# Reshaping a minibinder against a Fido domain protein

Our target is a Fido domain-containing protein from a marine sediment metagenome. Its binding site spans helices and loops, with acidic side chains beside a largely hydrophobic surface and arginines along one edge.

Target sequence: MTNKELVAESNKIEGILRSPTDEEISAFKNFLKLDEITIADLQTFVNVYQPGAKLRNKPGMNVSVGNHSPPLGGPRIEERLQILLDDCNCMADDYLPDIAYTTHMAYERLHPFMDGNGRSGRMLWHWMMGHAHIGRRLGFLHVFYYQTLSC

Starting binder, 67 residues: HRYTEEEYFESFARMLNFILNDLAAAEGKDSPRAQRLMRELRAATSYDDLFEVYRSIAREYFGIDVQ

Folding the sequences together gives this model.
């Protein structure tokens, strides 16, 4: 699958049926080139796909995902996201597919931004799977995971 | 390189099993489609077999044709 096709698929999961913008495609390509992922890299990606959506690093920045209630907004969101990214970065060139899948689920359960968590979470998963050489063939099958987060 | 080709194969198979278990739970636990695909997954001996299971999931559950 091409970068444009992957961005289109990820947008479609969110109900966005328009063609990907050049900025969205560029953000996807730039993220894939990163040797390690920082919180700032995620925020930069989210700013392109969902302008104005901020990291939930302040009290009261609370969200819901169906029946799932992610952790309350505050400094622990940033702490937990940093721990998740440290794990991702430790294994950047040799991430196993099942661990990448479960790490993606942990990201979505944390839900670290006010919006854009689906597209940024899929970006992180594809980054992990791209280093596992099979990610471009897989696409984004885990669209059903919004249905399972309430468990 | 921290992982062998066998370790990657087994990890890919485990990921597909997690996906199929989640799909079966979402459909109801007697889903004949998920059970058939789990049998095909258990019989897989090559990456091509695993990709066929993945491709079948994409087509049958999501209507997506994967190359």
């Amino acid at each position: 699958m091409t970068n444009k096709e992957l961005v289109a698929e990820s947008n479609k999961i969110e109900g966005i049926l328009r063609s990907p913008t050049d900025e969205e495609i560029s953000a996807f390509k730039n993220f894939l080139k990163l040797d390690e992922i920082t919180i700032a890299d995620l925020q930069t990606f989210v700013n392109v796909y969902q302008p104005g959506a901020k990291l939930r690093n302040k009290p009261g920045m609370n969200v819901s995902v169906g029946n799932h209630s992610p952790p309350l907004g505050g400094p622990r969101i940033e702490e937990r996201l940093q721990i998740l990214l440290d794990d991702c970065n430790c294994m950047a060139d040799d991430y196993l597919p099942d661990i990448a899948y479960t790490t993606h689920m942990a990201y979505e359960r944390l839900h670290p931004f006010m919006d854009g968590n689906g597209r940024s979470g899929r970006m992180l998963w594809h980054w992990m799977m791209g280093h596992a050489h099979i990610g471009r063939r897989l696409g984004f099958l885990h669209v059903f995971y919004y249905q399972t987060l309430s468990c | 390189h921290r992982y062998t080709e066998e370790e990657y194969f087994e990890s890919f198979a485990r990921m597909l099993n997690f996906i199929l278990n989640d799909l079966a739970a979402a459909e109801g636990k007697d889903s004949p489609r998920a059970q058939r695909l789990m049998r095909e997954l258990r019989a897989a001996t090559s990456y091509d077999d695993l990709f066929e299971v993945y491709r079948s999931i994409a087509r049958e559950y999501f209507g997506i044709d994967v190359q």

At the outset, the binder's opening loop and first helix lie along target Asp94, Leu96, Pro97, Asp98 and Tyr101, while its third helix faces the target loop around Leu138. Each mutant is built on the template, meaning the best design so far, and compared with it. Every structure here is modeled, so read each effect on binding as a prediction, not a measurement.

## F18M

Problem: Is predicted binding lost with F18M?

Solution: No, it's gained. On the binder's first helix, Met18 rests against target Asp98, Tyr101 and Thr102, just as phenylalanine did. A flexible side chain may fit better than a rigid ring, though the unchanged partners leave the reason open. Met18 enters the template.

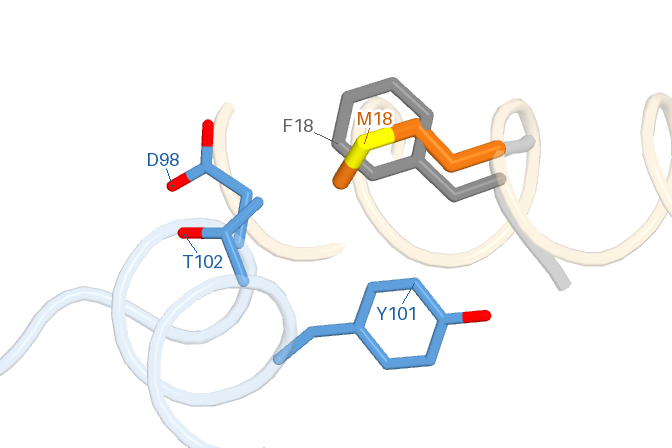
F18M beside target Asp98, Tyr101 and Thr102, with the old side chain gray, the new one orange and target residues blue. Here and below, any dashes link polar atoms that lie close in one sampled model; only those that persist from model to model count as bonds in the text.

## D48S

Problem: Is the D48S mutant predicted to be the better binder?

Solution: No, it is predicted to be comparable. Binder Asp48, on the third helix, forms a salt bridge with target Arg137, whereas serine finds no lasting partner. That bridge seems to contribute little, and the template keeps Asp48.

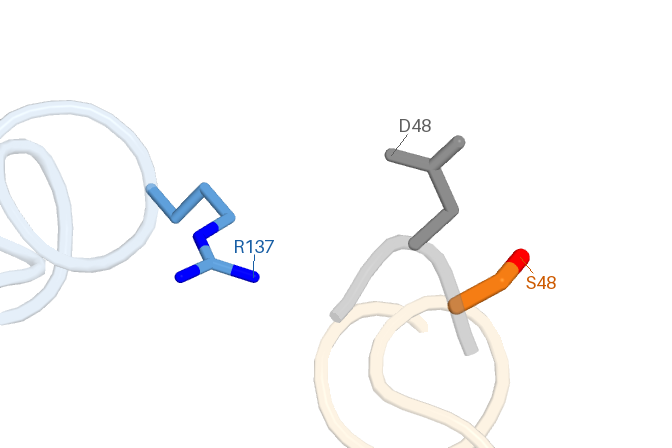
D48S beside target Arg137.

## M15R

Problem: After M15R, should we expect more or less avid binding?

Solution: Far less avid, the prediction says. Binder Met15 nestles among target Pro97, Asp98, Tyr101, Leu138 and Phe144; with arginine, the binder cannot be placed reliably. Burying a charge in these mostly nonpolar surroundings is probably costly, even near an aspartate. Met15 stays.

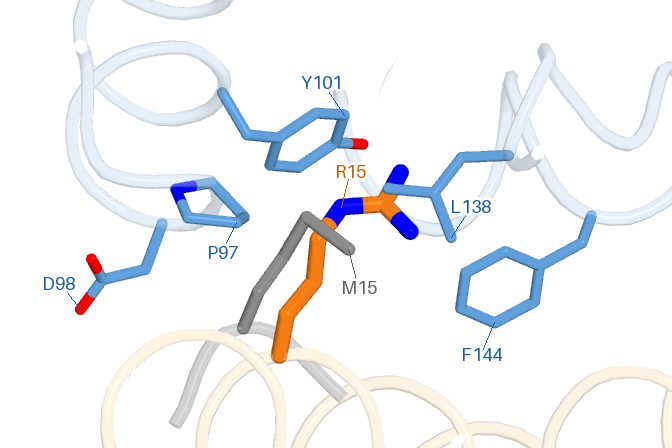
M15R among target Pro97, Asp98, Tyr101, Leu138 and Phe144.

## F12D/Y54V

Problem: Weaker or stronger in the model: the binder with F12D/Y54V?

Solution: Much weaker. In the template, binder Phe12 covers target Ile134 and Leu138, and binder Tyr54 meets target Leu141. The mutant has no trustworthy bound arrangement. Exchanging these rings for a charge and a short branch plausibly strips away hydrophobic contact, but we cannot divide the blame. Neither is kept.

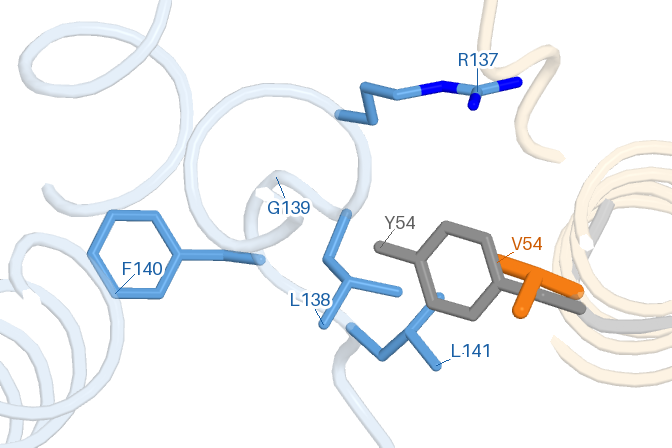
Y54V, with the mutant laid onto the earlier design's pose, beside target Arg137 through Leu141.

## R2K/I64R

Problem: Judge the R2K/I64R mutant: does computed binding drop?

Solution: No, it climbs. In the binder's opening loop, Lys2 stays against target Asp94, without arginine's backbone hydrogen bond. In its closing loop, Ile64 had no regular partner, while Arg64 forms a salt bridge with target Glu9. That pairing is a plausible cause, though the replacements arrive together. Both carry forward.

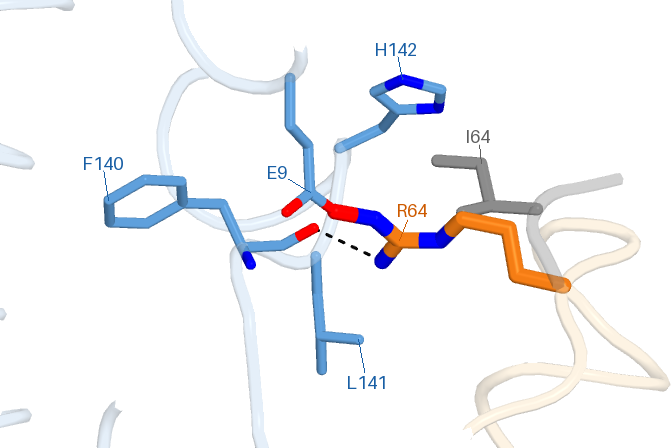
I64R near target Glu9, Phe140, Leu141 and His142.

## K2R/M18F

Problem: Do we lose predicted binding with K2R/M18F?

Solution: Yes, it declines. Binder Arg2 only grazes target Asp94, where lysine sat snugly, and Phe18 keeps methionine's partners. Both replacements restore starting residues, and the result agrees with the earlier advantage of Met18 alone. The template stands.

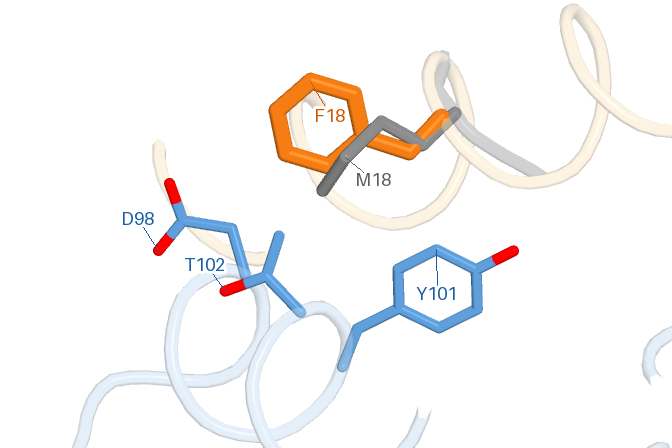
M18F beside target Asp98, Tyr101 and Thr102.

## Y8P/F12Y

Problem: Is Y8P/F12Y predicted to make the better binder?

Solution: No, a far worse one. Binder Tyr8 hydrogen-bonds to target Asp94 and leans on Leu96; proline does neither and may distort the first helix. Binder Tyr12 adds target Pro97, Met129 and Ala132 to phenylalanine's neighbors, but its hydroxyl may be awkward to bury. Both are discarded.

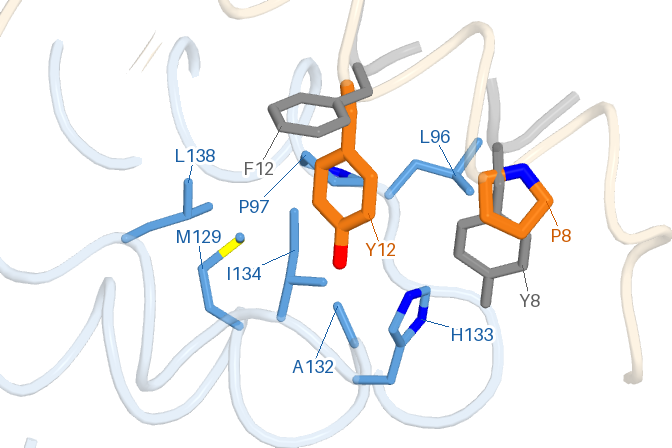
F12Y and Y8P near target Leu96, Pro97, Met129, Ala132, Ile134 and Leu138.

## Y3H/Y54K

Problem: After Y3H/Y54K, does the modeled binder hold on more or less avidly?

Solution: Apparently neither. Binder His3 preserves tyrosine's contacts with target Asp94 and Leu96 and adds hydrogen bonding to Asp94. Binder Lys54 still lies against target Leu138 and Leu141 and bonds to the Leu138 backbone, its long hydrocarbon stem perhaps standing in for the ring. The template is unchanged.

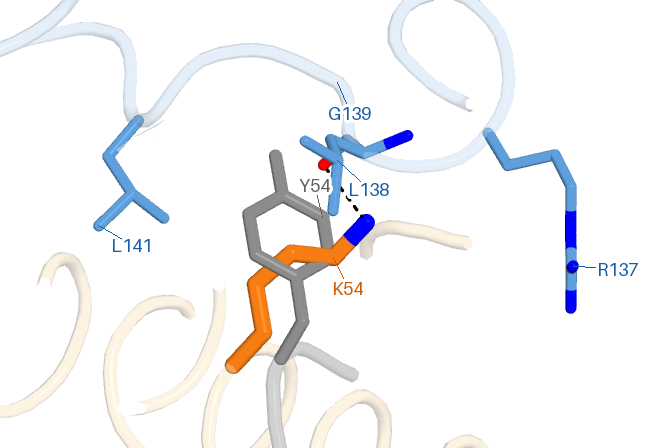
Y54K beside target Arg137, Leu138, Gly139 and Leu141.

## Y8K/A58G

Problem: Should we expect weaker or stronger binding with Y8K/A58G?

Solution: Stronger. Binder Lys8 trades tyrosine's hydrogen bond to target Asp94, and its Leu96 contact, for a salt bridge with Asp94. On the third helix, Gly58 brushes target Leu141 where alanine had no stable contact, and binder Tyr54 shifts its hydrogen bond from the backbone of target Leu138 to Gly139. Charge pairing, a subtle resettling or both may help. Both replacements join the template.

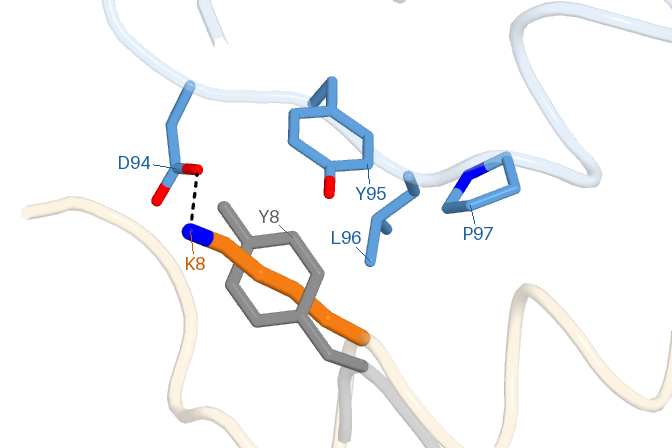
Y8K beside target Asp94, Tyr95, Leu96 and Pro97.

## Y3P/L23F

Problem: Judge Y3P/L23F: does predicted binding fall?

Solution: Yes, steeply. Binder Pro3 still touches target Asp94 and Leu96 but loses Tyr95 and the backbone hydrogen bond to Asp94, perhaps because proline lacks an amide hydrogen. Binder Lys8 also loses its salt bridge. On the first helix, Phe23 meets target Phe144, whereas leucine skimmed Val143 and Gln147. We keep neither.

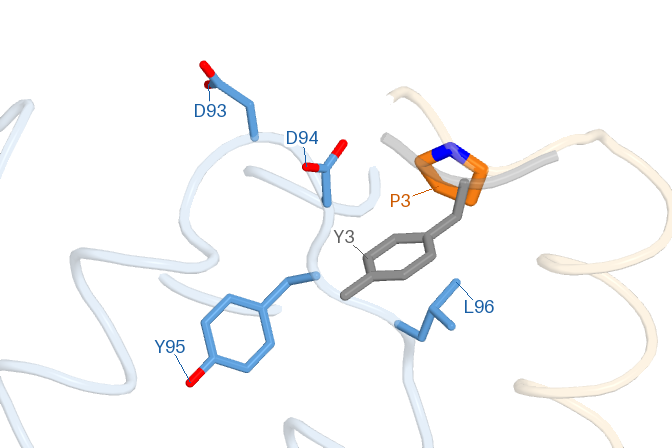
Y3P beside target Asp93, Asp94, Tyr95 and Leu96.

## F12W/M18Y

Problem: Is computed binding lost with F12W/M18Y?

Solution: Yes, it declines sharply. Binder Trp12 reaches target Met129 and Ile134 as well as phenylalanine's partners, Pro97 and Leu138. Binder Tyr18 retains target Tyr101 and Thr102 but gives up Asp98. Either larger side chain may crowd the first helix's seat, so touching more need not mean fitting better. The template stands.

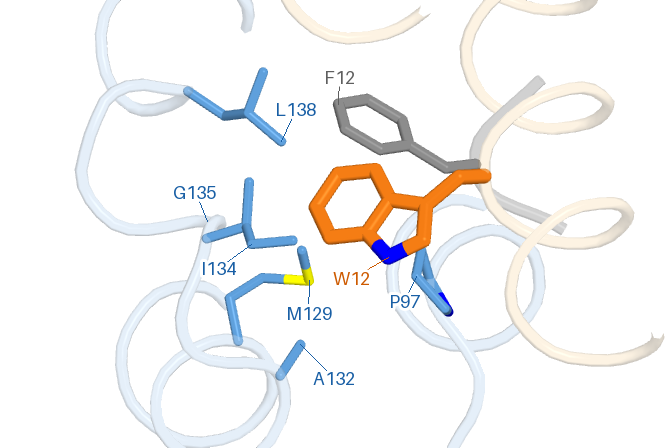
F12W among target Pro97, Met129, Ile134 and Leu138.

## M15I/F51V

Problem: Is the M15I/F51V mutant predicted to outbind the template?

Solution: No, it is predicted to be much worse. Binder Ile15 keeps methionine's partners, yet binder Arg14 and Met18 lose packing, hinting that the branched side chain disturbs the helix's fit. Binder Val51 retains target Arg137 but loses Ile134 and Leu138, which phenylalanine reached. Either could be responsible, and neither carries forward.

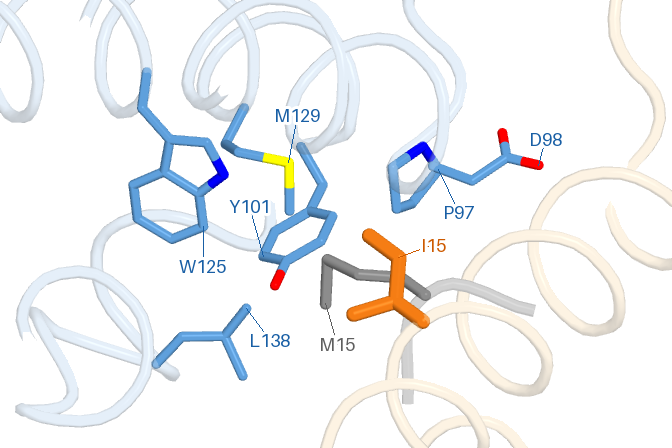
M15I near target Pro97, Asp98, Tyr101, Trp125, Met129 and Leu138.

## Y47I/F51T

Problem: After Y47I/F51T, is predicted binding more or less avid?

Solution: More avid, it seems. On the third helix, Ile47 lightly touches target Ile134 and Arg136, where tyrosine had no consistent partner. Binder Thr51 meets target Arg136 instead of Ile134, Arg137 and Leu138. Binder Asp48 switches its salt bridge to Arg136, binder Arg55 escapes the like charge of target Arg137, and binder Lys8 gains hydrogen bonds to the backbone of target Tyr95 and Ala132. A better arrangement of charges may explain the gain. Both replacements enter the template.

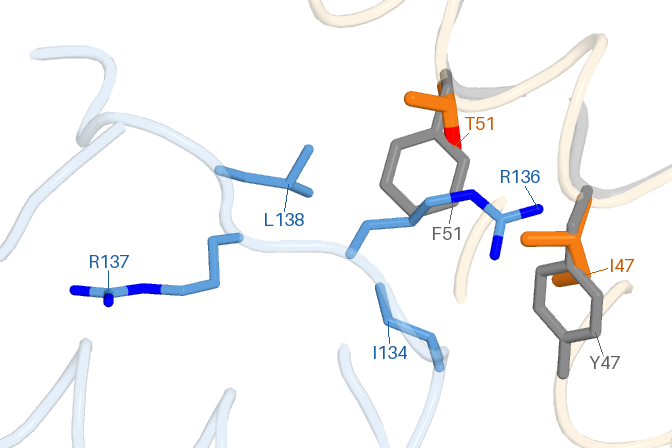
F51T and Y47I beside target Ile134, Arg136, Arg137 and Leu138.

## Y3V/F12L

Problem: Weaker or stronger, as computed: the binder with Y3V/F12L?

Solution: Far weaker. Binder Val3 remains against target Asp94 and Leu96, but both it and neighboring Lys2 lose their backbone hydrogen bonds to Asp94. Binder Leu12 keeps target Pro97 and Ile134 while falling short of Leu138. A loosened loop and an underfilled hydrophobic patch are both plausible costs. Tyr3 and Phe12 stay.

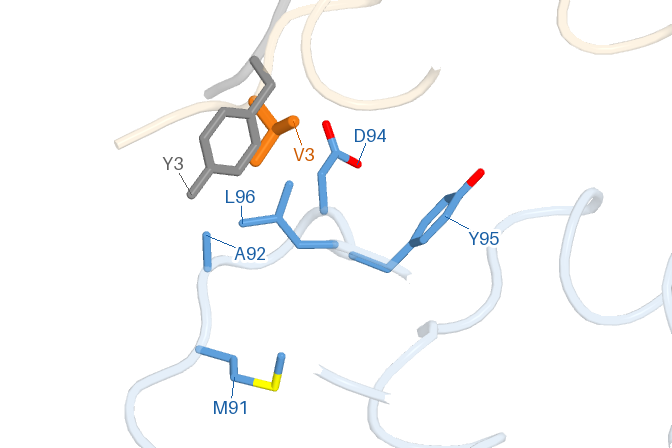
Y3V near target Met91, Asp94, Tyr95 and Leu96.

## T51N/R64M

Problem: Judge the T51N/R64M mutant: does modeled binding drop?

Solution: Yes, a long way. Binder Asn51 leaves target Arg136 and scarcely reaches Ile134 and Leu138, while binder Asp48 loses its salt bridge. Binder Arg64 now hydrogen-bonds to the backbone of target Gly139 and Phe140; methionine lies along that loop but cannot donate such bonds. Lost polar contacts at either site may matter, and the template stands.

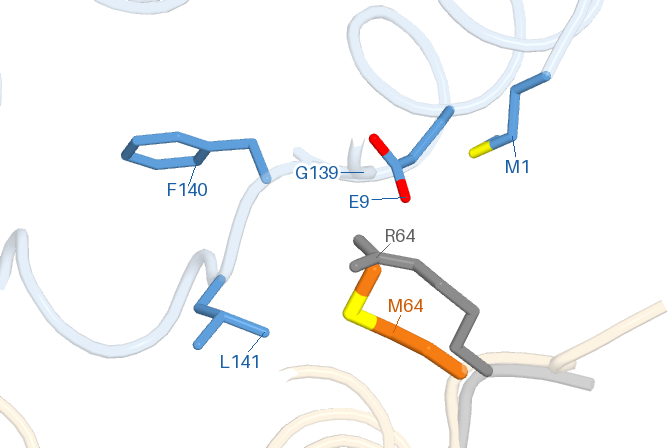
R64M near target Glu9, Gly139, Phe140 and Leu141.

## E7Y/Q67A

Problem: Does E7Y/Q67A cost us predicted binding?

Solution: No, it's roughly preserved. Binder Tyr7 settles onto target Leu96, which glutamate only grazed. At the binder's tail, Ala67 makes only glancing contact, as glutamine did, while Val66 gains a backbone hydrogen bond with target Gly139. The added contacts bring no clear benefit, so neither replacement is adopted.

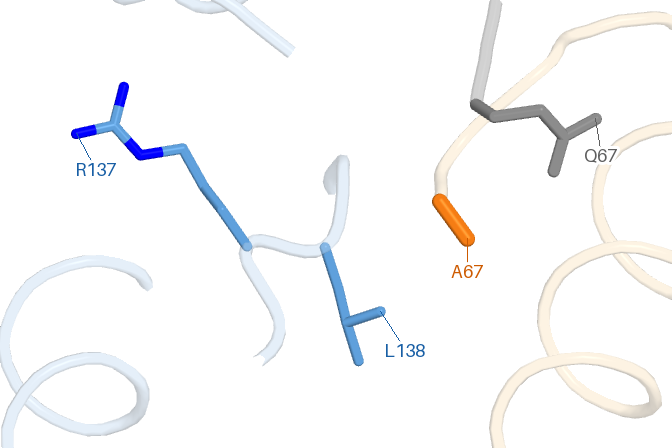
Q67A beside target Arg137 and Leu138.

## S11A/R14Q

Problem: Is S11A/R14Q predicted to give the better binder?

Solution: No, a much poorer one. Binder Ser11 hydrogen-bonds to both the backbone and side chain of target Asp98, and binder Arg14 pairs with its charge. Alanine and glutamine still touch the target but supply neither the hydroxyl nor the positive charge. This polar grip probably matters, although its parts are not tested separately. Ser11 and Arg14 stay.

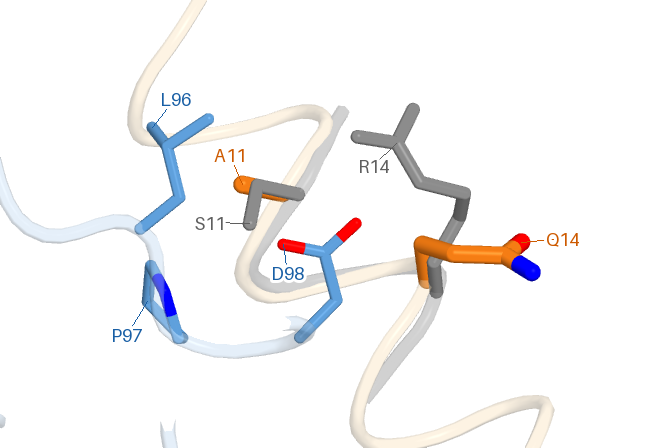
S11A and R14Q beside target Leu96, Pro97 and Asp98.

## D48H/Y54W

Problem: After D48H/Y54W, is the target expected to be held more or less avidly?

Solution: Much less avidly, it seems. Binder His48 forfeits the salt bridge to target Arg136. Binder Trp54 keeps tyrosine's partners and extends to target Trp125 and Met129, while binder Phe12 loses target Leu138. Since D48S was tolerated, crowding by tryptophan is a reasonable suspect, although Asp48 had a different partner then. Neither is kept.

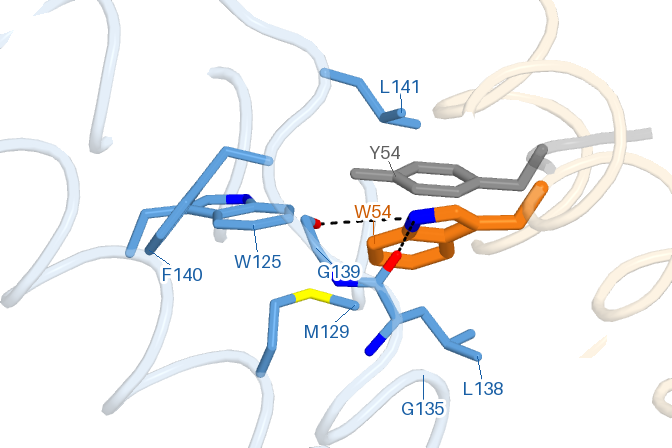
Y54W among target Trp125, Met129, Leu138, Gly139 and Leu141.

## What does this target want from a binder?

The best design carries R2K/Y8K/F18M/Y47I/F51T/A58G/I64R. It is predicted to bind far better than the start, with a confidently modeled interface.

Final sequence: HKYTEEEKFESFARMLNMILNDLAAAEGKDSPRAQRLMRELRAATSIDDLTEVYRSIGREYFGRDVQ

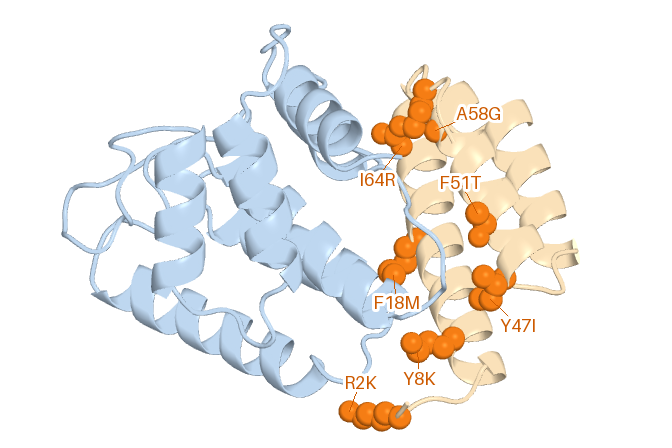
The whole final complex, with the target pale blue, the binder pale orange and side chains that differ from the start as orange spheres.

The predictions favor hydrogen-bond donors and positive charges facing the target's aspartates. Binder Lys8 and the backbone of Lys2 and Tyr3 engage target Asp94, while binder Ser11 and Arg14 hold target Asp98.

Across target Pro97, Tyr101, Ile134 and Leu138, they favor well-fitted hydrophobic side chains: phenylalanine at binder position 12 and flexible methionines at 15 and 18.

Along the target loop, they favor binder Ile47 together with a small Thr51 near target Arg136. Binder positions 54 and 64 appear to suit long side chains that can hydrogen-bond to the target backbone: tyrosine or perhaps lysine at 54, and arginine at 64.

They argue against arginine at binder position 15. Less certainly, because the replacements come in pairs, they also discourage proline at 3 or 8, charge or altered size at 12, branching at 15, tryptophan at 54, and removing the polar grip of 11 and 14.